The target is a polyprenyl synthetase from Streptomyces.

Target sequence: MSQPTPVLSDDTRTLLLQVADTLDRVQPGAAMHEAIRLARPLVLAERLHGPTEAAFAAEQDLLAAMPPVRDRQTRGEYAALLRLIVQGVAA

Starting nanobody (VHH), numbered sequentially along the chain: QLQLQESGPGLVKPSETLSLTCTVSGGSVLDWLYDWGWIRQPPGKGLEWIGDIDVDGIAKYNPSLENRVTISVDTSKNQFSLKLSSVTAADTAVYYCARSPVRRLRGGDFDVRGQGTLVTVSS

Predicted complex (target, then binder):
Amino acid sequence: MSQPTPVLSDDTRTLLLQVADTLDRVQPGAAMHEAIRLARPLVLAERLHGPTEAAFAAEQDLLAAMPPVRDRQTRGEYAALLRLIVQGVAA
Amino acid sequence: QLQLQESGPGLVKPSETLSLTCTVSGGSVLDWLYDWGWIRQPPGKGLEWIGDIDVDGIAKYNPSLENRVTISVDTSKNQFSLKLSSVTAADTAVYYCARSPVRRLRGGDFDVRGQGTLVTVSS
Repeated sequence: MSQPTPVLSDDTRTLLLQVADTLDRVQPGAAMHEAIRLARPLVLAERLHGPTEAAFAAEQDLLAAMPPVRDRQTRGEYAALLRLIVQGVAA
Repeated sequence: QLQLQESGPGLVKPSETLSLTCTVSGGSVLDWLYDWGWIRQPPGKGLEWIGDIDVDGIAKYNPSLENRVTISVDTSKNQFSLKLSSVTAADTAVYYCARSPVRRLRGGDFDVRGQGTLVTVSS
């Protein structure tokens, strides 16, 4: 059973690329952690919208677009996956 | 074990800039799960949040101070810094550097802080 490719808003695409850019800058060879995946969306959503209902919706959309972290996945590998998702390659 | 240590001059003249550095050991200042910040406690008064900075280098400041405060990170030295310009006697306080978990994990409270350093603003 395949996962459908999510329809991404412009906001979600922008935020995914920001996550990917930081992952590539901050120790890209280090392990990616679920704690990073779970915590980062709120930070970015509130930066974009302030502490509003729009930020909550953006947080949920961003998290839904971010795949669960795989065993032994690096930050750089996770960033590359996010960039493919933004491009729609996982169709 | 994570440790935070404040350093900087303990005496600053009025109108000058207060400058403090926090050295992080036992962890990295570039940590995705934490923000790095400064608080102060004037003598006999409560704690006042000054500001904090995240892994992207984006700072947030107490609105009452934001026109005079800058927080920055030096990743090569694993340090972050506070500059507070145009000081007066009201800026005399014990200054603490501190670490805060990002909001989604634990809220915005600081979970580790340094021992503090007294900065006196005096002629």

Every statement about binding rests on a prediction, and structures and outcomes alike are computed, not measured.

The first mutant makes two binder edits, Asp54→Trp in CDR2 and Arg104→Val in CDR3, and predicted affinity decreases against the starting design, which remains the reference. Asp54 forms a salt bridge with target Arg47, and Arg104 with target Glu59. Neither replacement can pair this way, but the mutant cannot be placed reliably on the target, and the two effects cannot be separated.

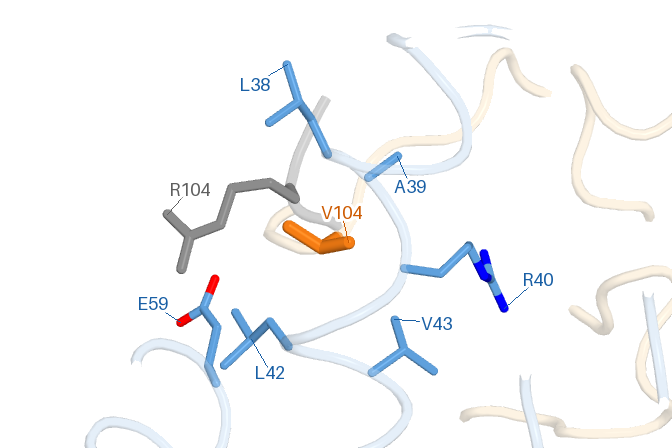
Arg104→Val near target Ala39, Leu42 and Glu59, with the old side chain gray, the new one orange and target residues blue. The close-ups each come from a single predicted structure, whose polar contacts are dashed; the text counts only contacts that most of the models share.

Val55→Leu in CDR2, together with Arg104→Tyr, is predicted to be harmless, with no gain. Val55 rests against target Val26, which the longer leucine only grazes. Tyr104 keeps the contact with target Leu42 but gives up Ala39 and Glu59, suggesting that the Glu59 salt bridge is dispensable here. Neither edit is kept.

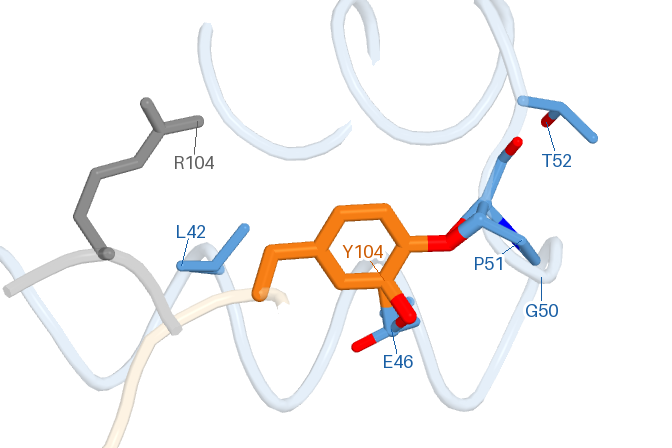
Arg104→Tyr near target Leu42, Glu46 and Pro51, with the old binder laid onto the new pose.

With Trp32→Leu in CDR1, predicted affinity increases greatly. The tryptophan spreads across target Thr22, Leu23, Val26, Ile36 and Arg40, while leucine keeps Val26 and Ile36 and adds Arg75. A smaller aliphatic side chain probably fits this hydrophobic patch better, and the gain comes even though binder Arg103 loses its salt bridge to target Glu46. This mutant becomes the reference.

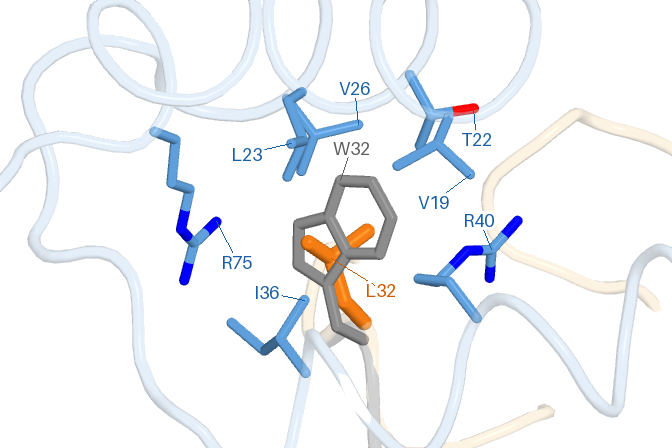
Trp32→Leu among target Thr22, Leu23, Val26, Ile36, Arg40 and Arg75.

The CDR2 pair Val55→Glu and Asp56→Trp is predicted to be very harmful. In the reference, Val55 lies against target Val26, and Asp56 hydrogen-bonds to target Thr22 while pairing with Arg25, Arg40 and Arg47. The mutant has no dependable pose. A charge beside Val26, a bulky ring among the arginines, or both could be responsible.

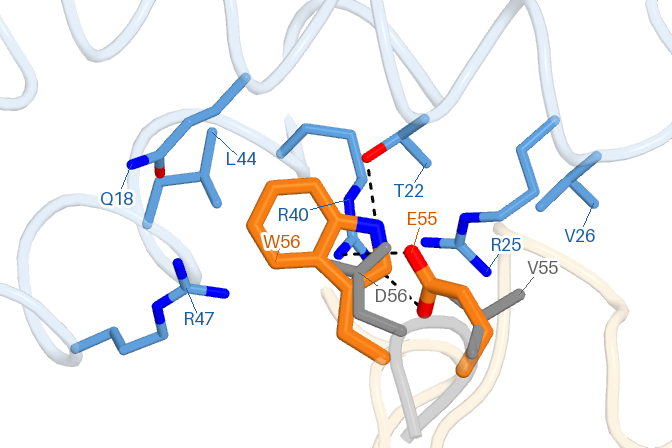
Val55→Glu and Asp56→Trp beside target Thr22, Arg25, Val26, Arg40 and Arg47.

Predicted affinity also decreases sharply with Asp56→His alone. Histidine retains the hydrogen bond to target Thr22, but the salt bridges disappear, as does the backbone hydrogen bond between binder Val55 and target Arg25. The arginine cluster appears to need a negative charge, which histidine cannot supply.

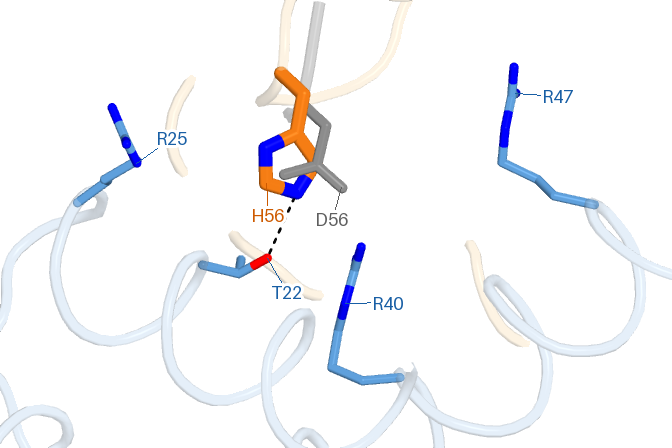
Asp56→His with target Thr22, Arg25, Arg40 and Arg47.

Asp54→Trp, now on its own, is predicted to be harmful. The salt bridge to target Arg47 gives way to ring packing against Arg40 and Val43. The binder shifts, and its Asp56 loses hold of target Arg25 and Arg47, so the new packing seems a poor exchange for the charge pairs.

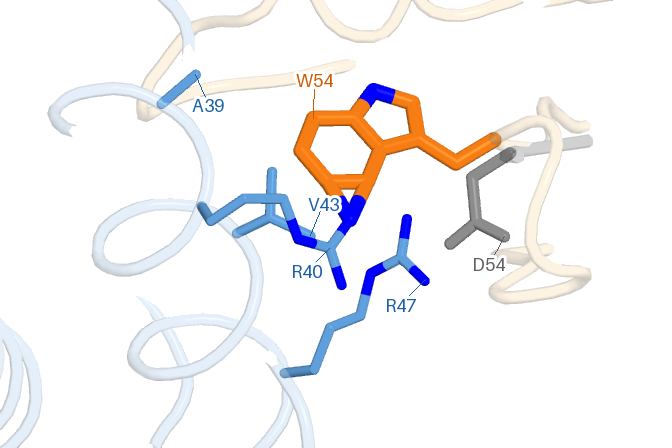
Asp54→Trp next to target Arg40, Val43 and Arg47.

For Asp56→Ala, predicted affinity decreases. Alanine touches target Thr22 but offers neither the hydrogen bond nor the charge of aspartate. The binder settles differently, with its Asp54 switching from target Arg47 to Arg40, which may compensate in part.

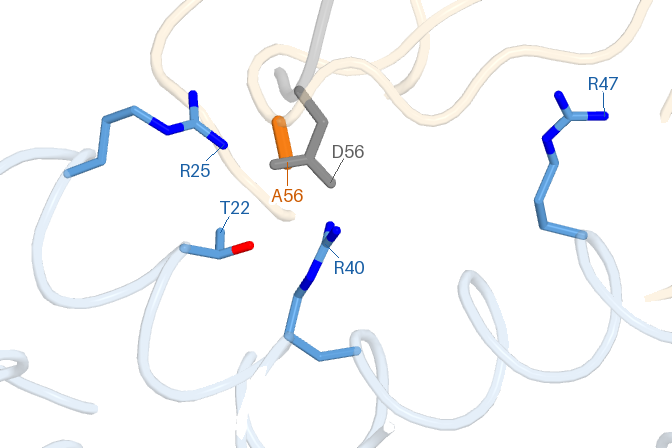
Asp56→Ala facing target Thr22, Arg25, Arg40 and Arg47.

Arg103→Ile in CDR3 leaves predicted affinity about the same and is not carried forward. In the reference this arginine lies along target Ala39 and Leu42 without a salt bridge, and isoleucine meets Leu38 and Ala39 instead. One nonpolar contact apparently substitutes for another.

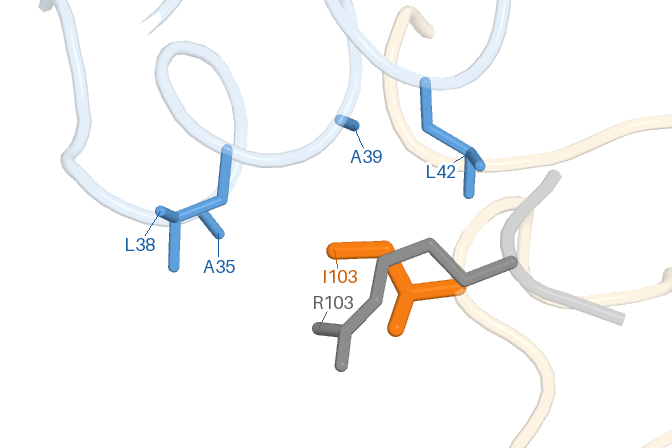
Arg103→Ile alongside target Leu38, Ala39 and Leu42.

Combining Leu32→Asn with Val55→Ile brings a large decrease in predicted affinity. Both original residues contact target Val26, and no reliable pose emerges once they are replaced. A polar amide on the hydrophobic patch is a plausible cause, though the extra bulk at binder position 55 may contribute.

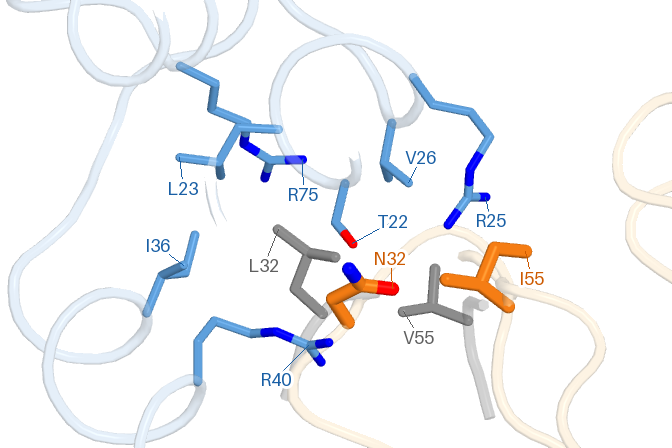
Leu32→Asn and Val55→Ile, laid onto the earlier design's pose, near target Arg25, Val26, Ile36 and Arg75.

The CDR3 edit Gly107→Thr is predicted to be harmless but no help. Neither residue makes lasting contact with the target, which fits the lack of effect. The reference stays as it is.

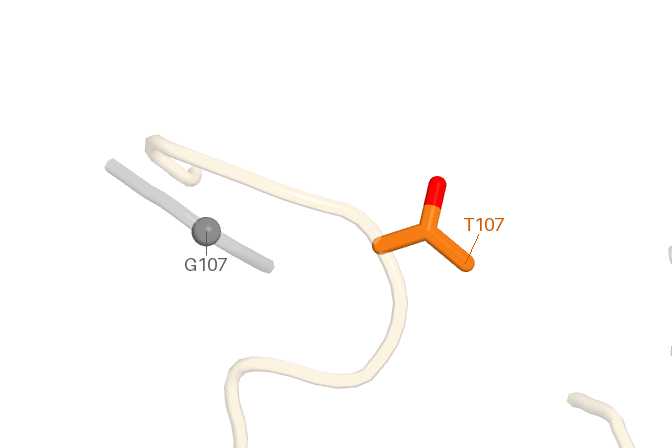
Gly107→Thr, with the old binder laid onto the new pose and no target residue close enough to draw.

Leu30→Gly in CDR1 plus Arg103→Ser leaves predicted affinity essentially unchanged. Binder position 30 only skims target Val26 with either residue. Serine gives up most of the packing against target Ala39 and Leu42, while binder Arg104 picks up target Phe56 and Glu59, perhaps offsetting the loss. Neither edit is retained.

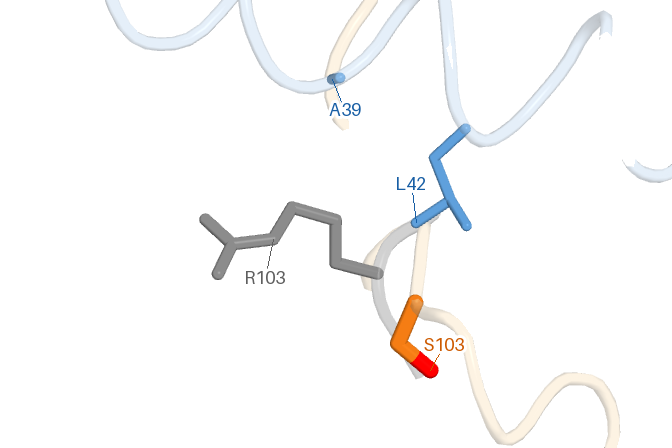
Arg103→Ser beside target Ala39 and Leu42.

Asp56→Pro is predicted to be harmful. Proline sits against target Thr22 without hydrogen-bonding to it and cannot pair with the arginines. Binder Leu30 and Leu32 gain contacts, but these do not appear to make up for the missing carboxylate.

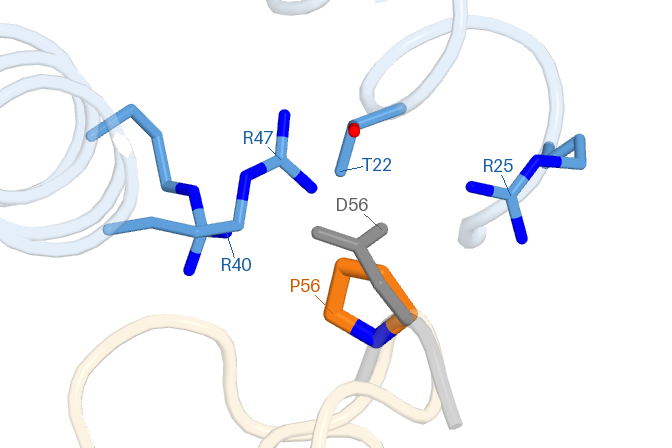
Asp56→Pro amid target Thr22, Arg25, Arg40 and Arg47.

Predicted affinity decreases with Val102→Gly in CDR3. Valine packs against target Val43, which glycine scarcely reaches, and neighbouring binder Arg103 comes away from target Ala39 and Leu42. Lost hydrophobic contact and a more flexible loop are both reasonable explanations.

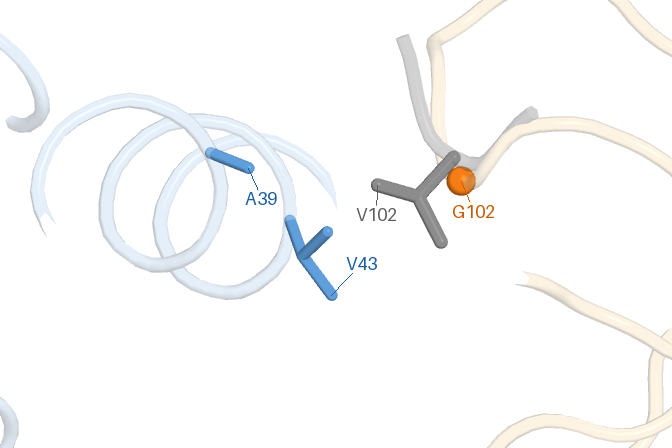
Val102→Gly opposite target Ala39 and Val43.

Together, Arg103→Lys and Leu105→Phe in CDR3 are predicted to be helpful. Leu105 has no stable partner in the reference, whereas Phe105 lies against target Pro51 and makes a backbone hydrogen bond to Glu46. Lys103 only brushes target Leu42, and binder Arg104 takes up Leu42 and a salt bridge to Glu59. Aromatic rings often pack well on proline, but neither edit is tested alone, so the credit belongs to the pair. Both enter the reference.

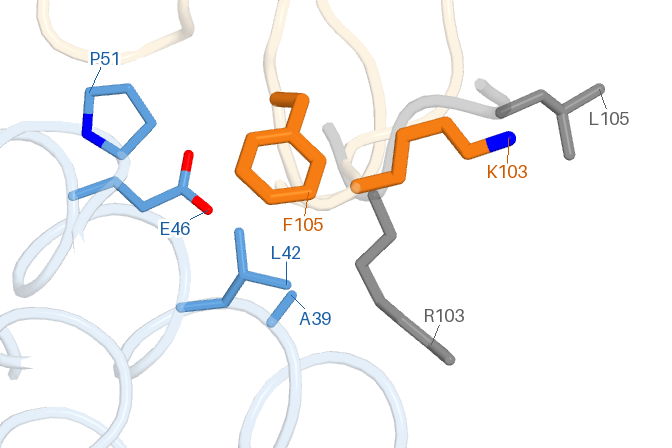
Arg103→Lys and Leu105→Phe with target Ala39, Leu42, Glu46 and Pro51.

With Val102→Trp, predicted affinity decreases steeply. Valine now makes only light contact with target Ala39 and Val43, while tryptophan presses on Leu42 and Val43. However, binder Phe105 loses both target Glu46 and Pro51, suggesting that the large ring displaces the rest of the loop.

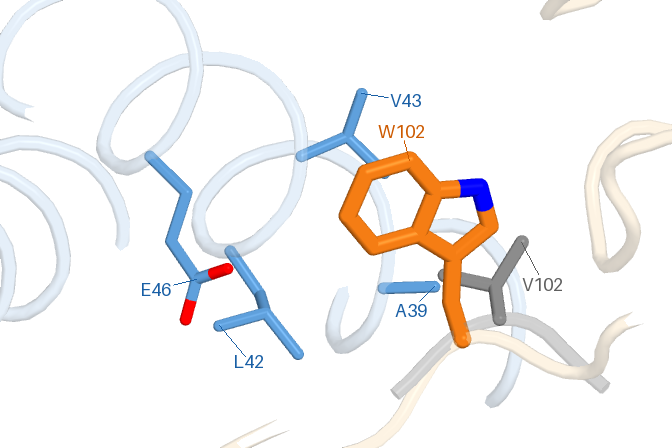
Val102→Trp near target Ala39, Leu42, Val43 and Glu46.

Asp35→Tyr in CDR1 increases predicted affinity and is kept. The aspartate has no consistent target contact, and tyrosine just reaches target Val43, so direct contact explains little. The effect may be indirect, through support of CDR3: binder Val102 now packs against target Ala39 and Val43, and binder Arg106 gains a backbone hydrogen bond to target Glu46.

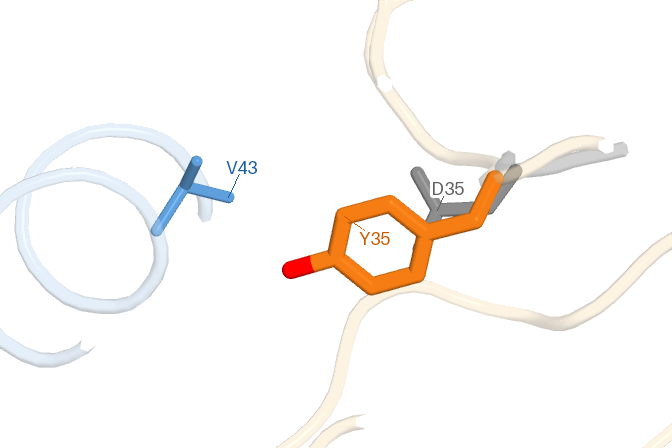
Asp35→Tyr beside target Val43.

The best design overall carries Trp32→Leu, Asp35→Tyr, Arg103→Lys and Leu105→Phe. Its predicted affinity is far above that of the start, and its interface is modelled with confidence.

Final sequence: QLQLQESGPGLVKPSETLSLTCTVSGGSVLDLLYYWGWIRQPPGKGLEWIGDIDVDGIAKYNPSLENRVTISVDTSKNQFSLKLSSVTAADTAVYYCARSPVKRFRGGDFDVRGQGTLVTVSS

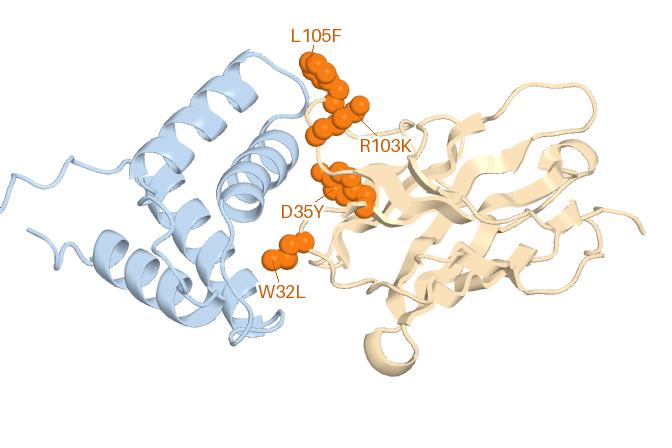
The whole final complex, with the target pale blue, the binder pale orange and side chains that differ from the start as orange spheres.

Against this target, the predictions favor an acidic CDR2 with moderately sized hydrophobic residues around it. Binder Asp56 pairs with target Arg25, Arg40 and Arg47, and binder Asp54 also engages Arg47. The target's Val26 and Ile36 patch suits leucine at binder position 32 much better than tryptophan, with binder Leu33 and Val55 packing alongside.

In CDR3, they favor valine at position 102 against target Ala39 and Val43, possibly supported by Tyr35 from CDR1. They also favor Phe105, in combination with Lys103, with the ring on target Pro51 and backbone hydrogen bonds linking the loop to target Glu46. Binder Arg104 pairs with target Glu59, though that bridge appears optional, and binder positions 30, 103 and 107 tolerate the replacements tried. The predictions argue against removing either CDR2 aspartate, against glycine or tryptophan at position 102 and, less certainly, against a polar residue at 32 or a charge at 55.